Interviewer: The target is a protease inhibitor I42 family protein from Stenotrophomonas.

Target sequence: MIRPSTTLALLLGLAACQGQPPQTPPTIVHARADSANTLEVGQILEVALEGNAGTGYQWQVVESGQPQLAAIAPSADTATAAPARPGGPVLQRLRFRAEQPGQALLRLEYRRPWERGEPAARTADYRVDVR

Starting minibinder: QEVTKEEIKEAVKILEELFNKNGDDYKILFSLVELNGVPSFEWYPLRKGEKIKPEGIFQTYLFSFHDFLENLKEARKKQ

All structures and binding outcomes here are predictions, with no experimental support.

Round one changes the binder's isoleucine 57 to asparagine and phenylalanine 58 to leucine. What happens?

Designer: The pair is predicted to diminish binding. Position 57 loses its backbone hydrogen bond to target Gln58, and leucine only grazes that glutamine, whereas phenylalanine covers both it and target Gly56. The starting design remains the current lead.

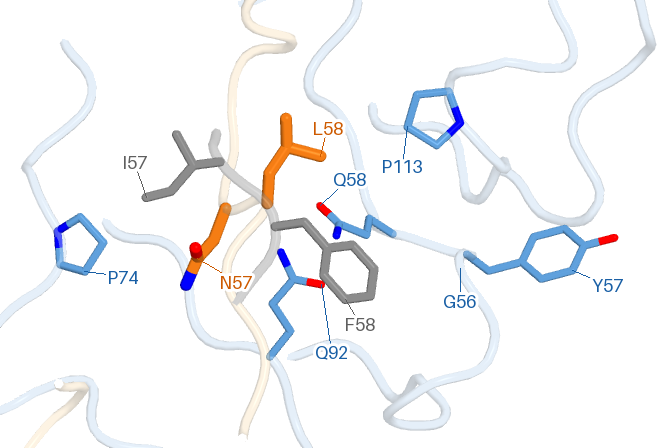
Isoleucine 57 to asparagine and phenylalanine 58 to leucine, with old side chains gray, new ones orange and target residues, including Gly56 and Gln58, blue. These views use one predicted model apiece and draw its polar contacts as dashes; the text follows the consensus of the predictions, so the two can differ.

Interviewer: And serine 40 to tyrosine with aspartate 67 to leucine?

Designer: The modelled interface improves, making this the current lead. The pose shifts, and Leu67, on the binder's second helix, rests against target Gly54 and Pro86. These loop residues plausibly suit a hydrocarbon better than a carboxylate. Binder Tyr40 makes no consistent contact, though neither substitution is tested alone.

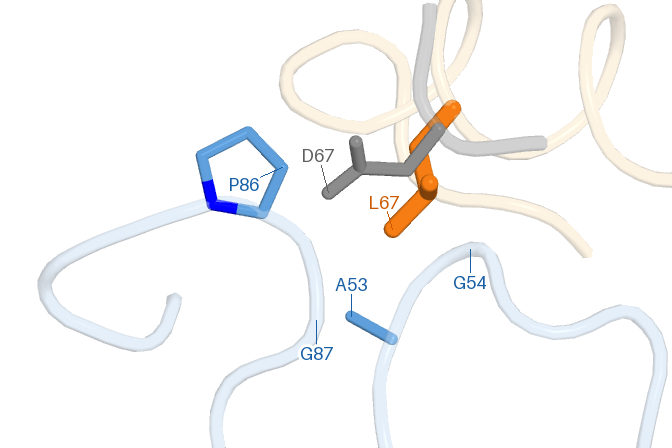
Aspartate 67 to leucine beside target Gly54 and Pro86.

Interviewer: From there, leucine 18 to phenylalanine and leucine 67 to isoleucine?

Designer: That variant is predicted to bind far worse. Both positions keep their partners, so their contacts don't explain it. Elsewhere, binder Tyr26 loses a hydrogen bond to target Arg116, and binder Ala75 leaves target Trp114.

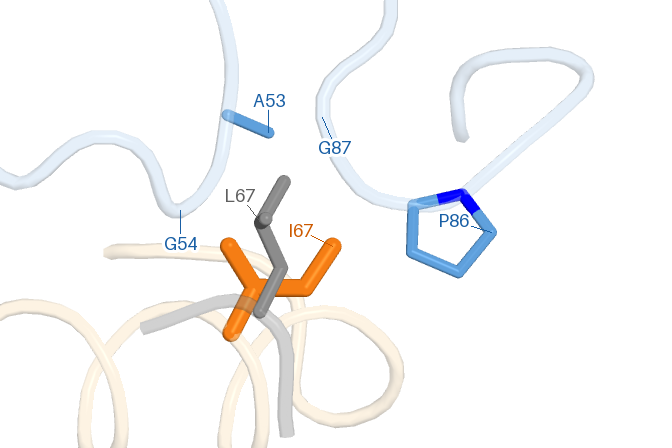
Leucine 67 to isoleucine beside target Gly54 and Pro86.

Interviewer: What about leucine 35 to alanine, serine 64 to asparagine and leucine 67 to methionine?

Designer: The modelled interaction gets much weaker. Leu35, on the binder's first strand, spans target Pro74, Ser75 and Ala79, while alanine reaches only target Ala76. That lost coverage may outweigh the glycine contacts gained at the other two positions.

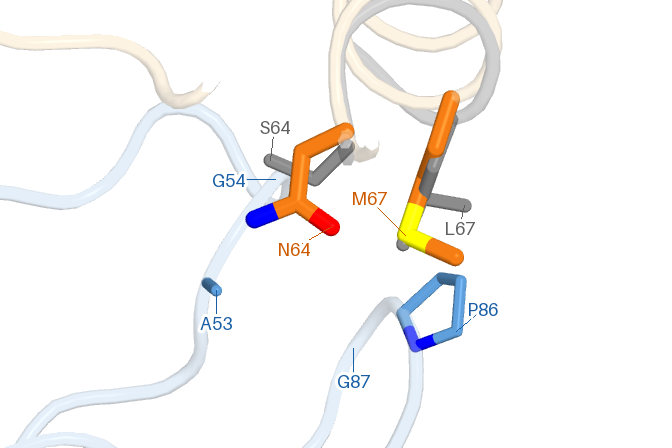
Serine 64 to asparagine and leucine 67 to methionine near target Gly54 and Gly87.

Interviewer: Tyrosine 26 to phenylalanine, phenylalanine 58 to proline and leucine 67 to glycine?

Designer: These are predicted to be strongly deleterious, and no reliable pose emerges. The hydroxyl that probably bonds to target Arg116 disappears, proline may distort the binder's third strand, and glycine offers target Pro86 no side chain.

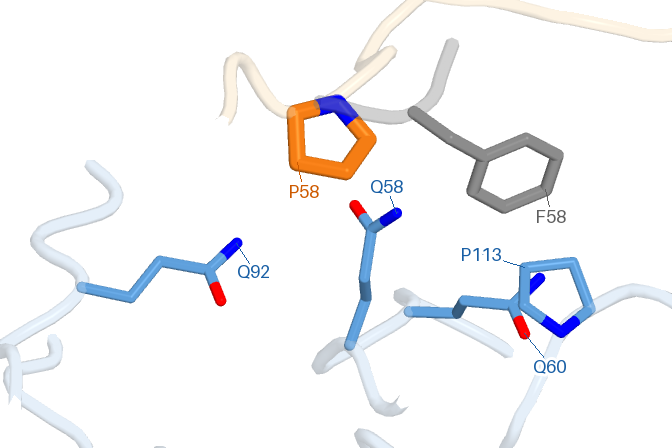
Phenylalanine 58 to proline, overlaid on the current lead's pose near target Gln58 and Gln60.

Interviewer: Next come phenylalanine 19 to glutamate, leucine 35 to glutamine and phenylalanine 63 to methionine.

Designer: Predicted binding diminishes sharply, leaving the binder's placement uncertain. In the current lead, Phe19 lies against target Pro113 and Trp114, and Phe63 against target Ala82 and Pro83. Removing both rings while making position 35 polar probably sacrifices too much hydrophobic surface.

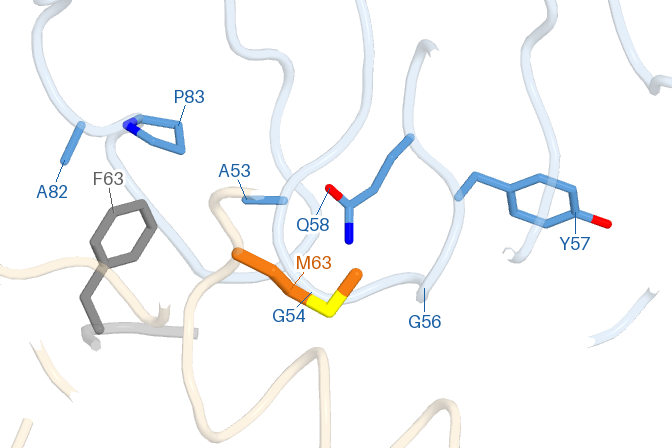
Phenylalanine 63 to methionine, overlaid on the current lead's pose near target Ala82 and Pro83.

Interviewer: How do leucine 15 to tyrosine, valine 38 to leucine and serine 64 to asparagine fare?

Designer: The modelled interface deteriorates severely, with no trustworthy arrangement to inspect. All three side chains grow, so crowding is possible, perhaps where binder Leu15 meets target Trp114.

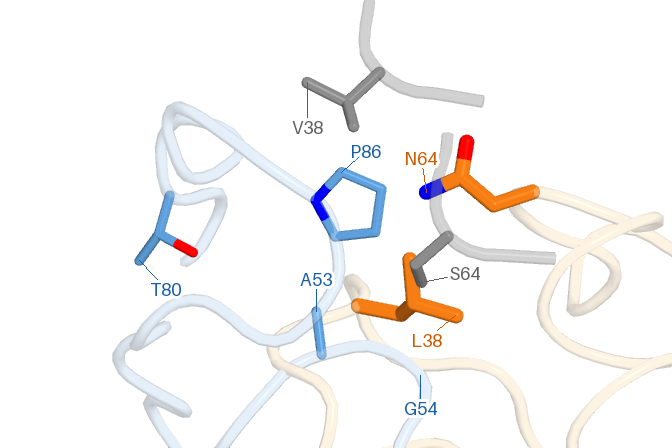
Serine 64 to asparagine and valine 38 to leucine, overlaid on the current lead's pose near target Ala53 and Thr80.

Interviewer: Leucine 18 to tryptophan, phenylalanine 19 to serine and glutamine 59 to tyrosine?

Designer: This design is predicted to bind worse. In a shifted pose, the tryptophan reaches target Pro113, Trp114 and Arg116, and the tyrosine adds target Pro74. Position 19, however, loses its ring packing and its backbone hydrogen bond to target Arg116, which those gains apparently cannot offset.

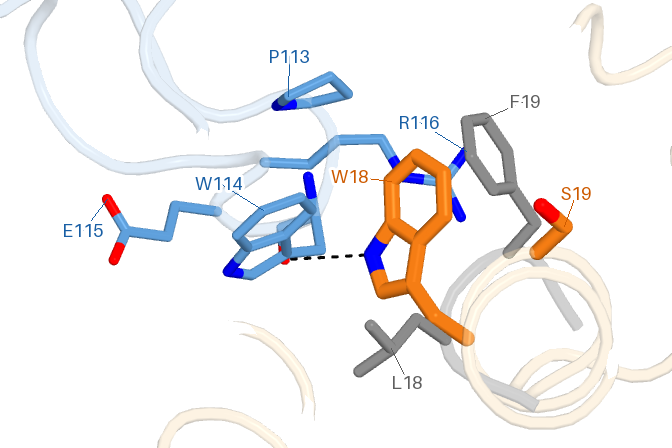
Leucine 18 to tryptophan and phenylalanine 19 to serine near target Trp114 and Arg116, with the old binder overlaid on the new pose.

Interviewer: Round nine pairs leucine 67 to isoleucine with phenylalanine 68 to methionine.

Designer: The modelled interaction gets weaker. Binder Phe68 lies over target Gly54 and Gly56 and forms a backbone-to-backbone hydrogen bond with the former. Methionine loses that bond and makes only glancing contact. Glycines leave their backbone exposed, which may suit a flat ring.

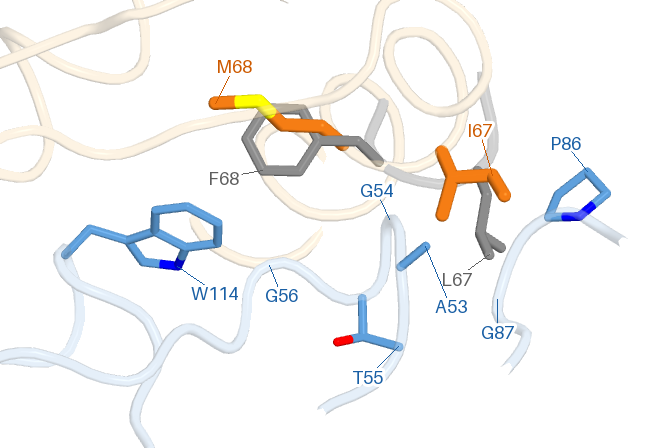
Leucine 67 to isoleucine and phenylalanine 68 to methionine near target Gly54, Gly56 and Pro86.

Interviewer: And leucine 15 to aspartate with phenylalanine 19 to tryptophan?

Designer: They are predicted to diminish binding greatly, and the complex cannot be placed reliably. Both original residues face target Trp114 from the binder's first helix. Burying a charge there is probably costly, and the larger ring may not fit.

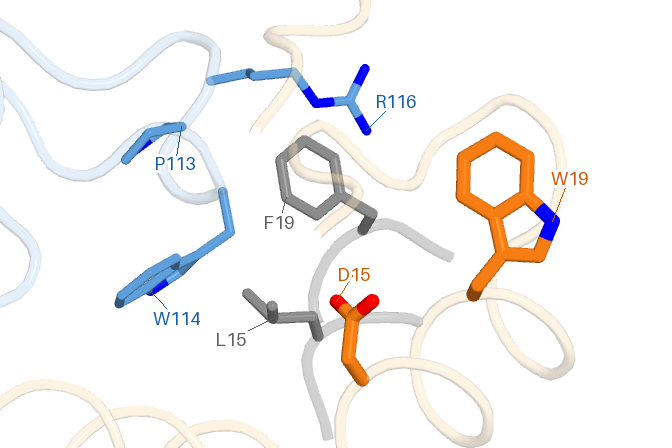
Leucine 15 to aspartate and phenylalanine 19 to tryptophan, overlaid on the current lead's pose near target Trp114.

Interviewer: Phenylalanine 19 to tyrosine, leucine 35 to phenylalanine and threonine 60 to lysine?

Designer: The modelled interface deteriorates sharply. Tyrosine preserves the old contacts, and lysine bonds to the backbone of target Tyr57. But position 35 loses steady contact, perhaps through excess bulk, and the bond between binder Tyr26 and target Arg116 disappears.

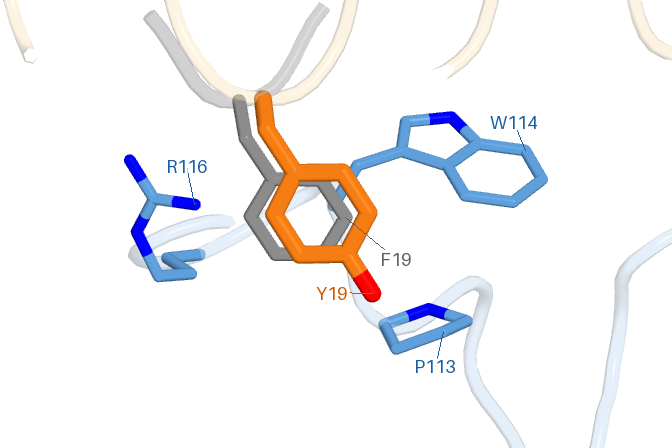
Phenylalanine 19 to tyrosine beside target Pro113, Trp114 and Arg116.

Interviewer: What of leucine 18 to tyrosine, serine 64 to glutamine and leucine 67 to serine?

Designer: The combination is predicted to be deleterious. The pose moves and glutamine gains a hydrogen bond to target Asn52, but the small, polar serine no longer reaches target Pro86. Position 18 stays on target Trp114, while binder Ala75 leaves it.

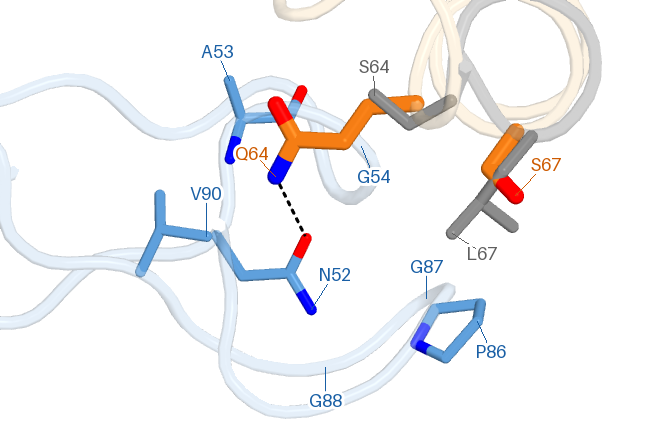
Serine 64 to glutamine and leucine 67 to serine near target Asn52 and Pro86.

Interviewer: Leucine 15 to phenylalanine and tyrosine 26 to isoleucine?

Designer: Predicted binding is worse. Phenylalanine still meets target Trp114, but isoleucine gives up both the hydrogen bond and the packing against target Arg116. An aromatic ring with a hydroxyl seems the better partner for arginine's flat, charged end.

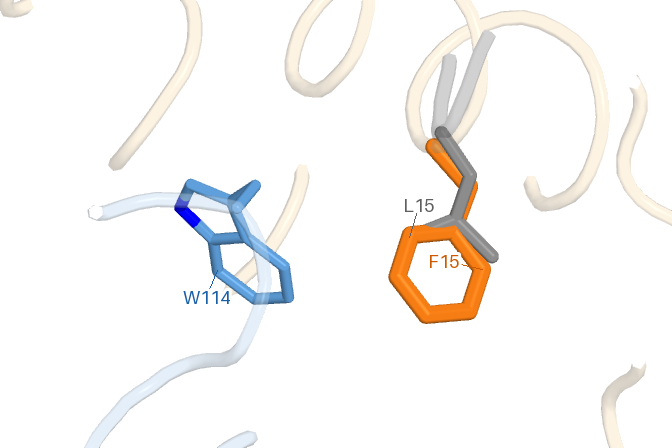
Leucine 15 to phenylalanine beside target Trp114.

Interviewer: How about aspartate 24 to tyrosine with phenylalanine 58 to leucine?

Designer: The modelled interaction becomes far weaker, without a dependable pose. Tyrosine cannot replace aspartate's salt bridge to target Arg116, and leucine probably covers target Gln58, Gln60 and Pro113 less well than the ring.

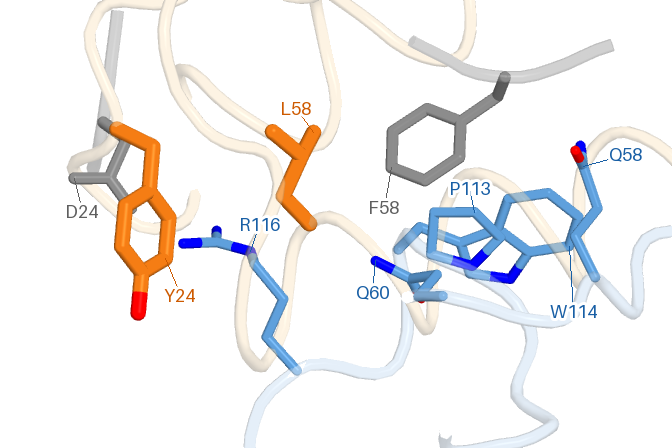
Aspartate 24 to tyrosine and phenylalanine 58 to leucine, overlaid on the current lead's pose near target Arg116 and Gln58.

Interviewer: Leucine 35 to glutamate and phenylalanine 68 to tyrosine?

Designer: This pair is predicted to bind much worse, and its geometry is unresolved. Glutamate brings charge to a largely nonpolar patch, while the added hydroxyl may crowd the target's loop around Gly54.

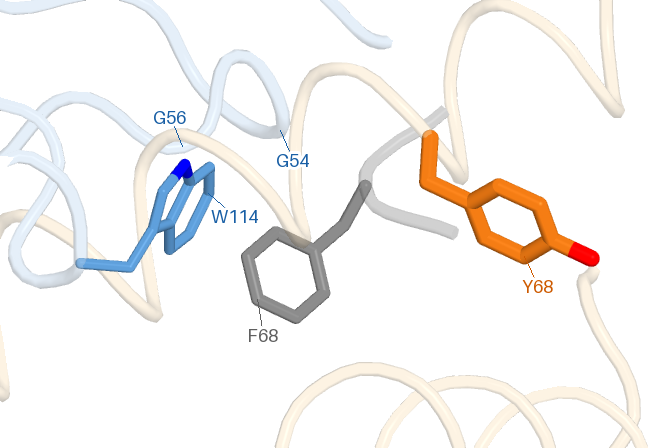
Phenylalanine 68 to tyrosine, overlaid on the current lead's pose near target Gly54 and Gly56.

Interviewer: Next are aspartate 24 to glutamate, leucine 35 to isoleucine and glutamate 42 to tyrosine.

Designer: They are predicted to boost binding greatly, and this replaces the round two design as the current lead. Binder Glu24 keeps the salt bridge to target Arg116, and Ile35 sits against target Ser75, Ala76 and Ala79. Position 42, on the second strand, goes from no steady contact to meeting target Leu12 and Pro74, plausible partners for an aromatic ring. The pose also shifts, bringing binder Pro54 and Glu55 onto the target. No single substitution can take the credit.

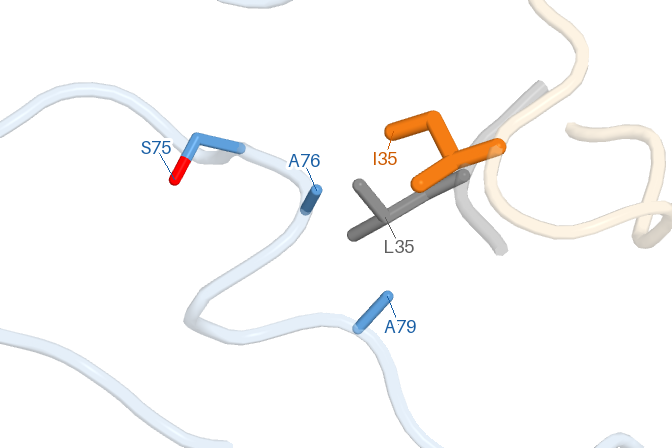
Leucine 35 to isoleucine near target Ser75, Ala76 and Ala79, with the old binder overlaid on the new pose.

Interviewer: On that background, leucine 29 to methionine and phenylalanine 63 to tyrosine?

Designer: The modelled interface deteriorates. Methionine loses target Leu8, and tyrosine keeps target Arg85 and Pro86 but drops Pro83. Binder Ser64 also loses its hydrogen bond to that loop's backbone, suggesting a disturbed local fit.

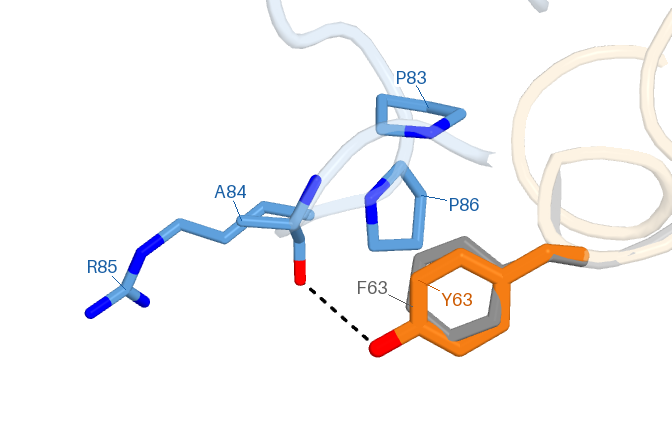
Phenylalanine 63 to tyrosine beside target Pro83, Arg85 and Pro86.

Interviewer: Serine 31 to glutamate, phenylalanine 58 to leucine and serine 64 to glutamine?

Designer: These are predicted to be highly deleterious. Glutamate finds no steady partner, leucine trades target Gln60 and Pro113 for Ala53 and Gln92, and glutamine loses serine's bond to the backbone of target Pro86. In the altered pose, binder Tyr42 and Pro54 lose contacts too.

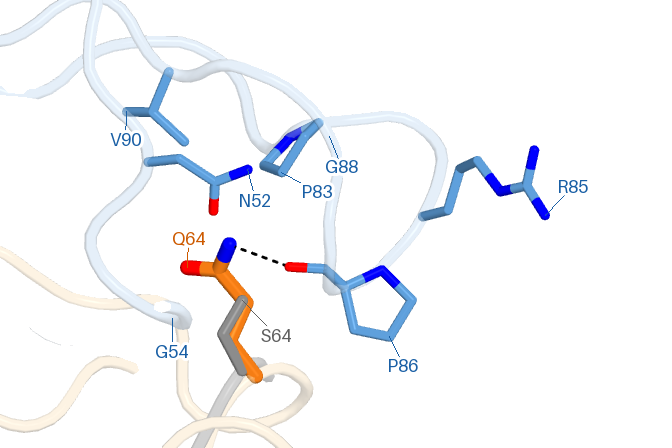
Serine 64 to glutamine near target Asn52, Gly54 and Pro86.

Interviewer: And phenylalanine 19 to tyrosine, proline 54 to alanine and threonine 60 to valine?

Designer: The modelled interaction gets much weaker. The substituted positions keep or gain contacts, so the cause is unclear. Elsewhere, binder Tyr61 loses its packing and hydrogen bond with target Ala81, and binder Phe63 leaves target Arg85. The current lead stands.

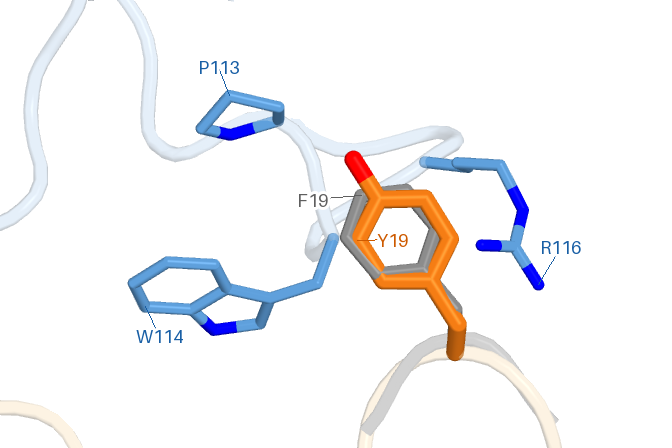
Phenylalanine 19 to tyrosine near target Pro113, Trp114 and Arg116.

Interviewer: Which design comes out best overall?

Designer: The one from round sixteen, which is predicted to bind far better than the start and has a confidently modelled interface. It carries aspartate 24 to glutamate, leucine 35 to isoleucine, serine 40 to tyrosine, glutamate 42 to tyrosine and aspartate 67 to leucine.

Its sequence: QEVTKEEIKEAVKILEELFNKNGEDYKILFSLVEINGVPYFYWYPLRKGEKIKPEGIFQTYLFSFHLFLENLKEARKKQ

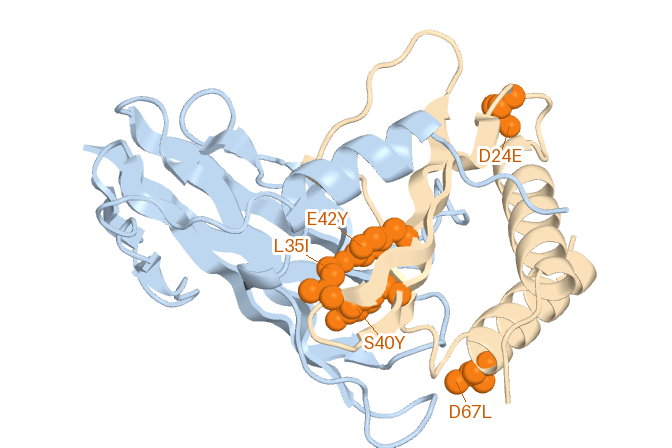
The final complex, with the target pale blue, the binder pale orange and side chains that differ from the start as orange spheres.

Interviewer: So what does this target want from a binder?

Designer: The predictions favor a hydrophobic cradle around target Trp114, built from binder Leu15, Leu18, Phe19, Trp43, Phe68, Leu72 and Ala75, with an acidic residue at position 24 for target Arg116.

Along the target's glycine- and proline-rich loops, they favor phenylalanine at binder positions 63 and 68, leucine at 67 and a small, hydrogen-bonding serine at 64. Binder Phe58 covers target Gln58 and Gln60, while binder Tyr40 and Tyr61 bond to target Thr80. A medium-sized aliphatic residue at 35 and tyrosine at 42 extend the nonpolar surface.

The predictions argue against charge at 15, 19 or 35, removing the rings at 19, 26, 58 or 68, and lengthening 64. Even adding a hydroxyl at 19, 63 or 68 appears only in designs predicted to bind worse. Since substitutions always come in groups, these preferences are inferences, but the modelling tends to favor new contacts that leave the existing anchors in place.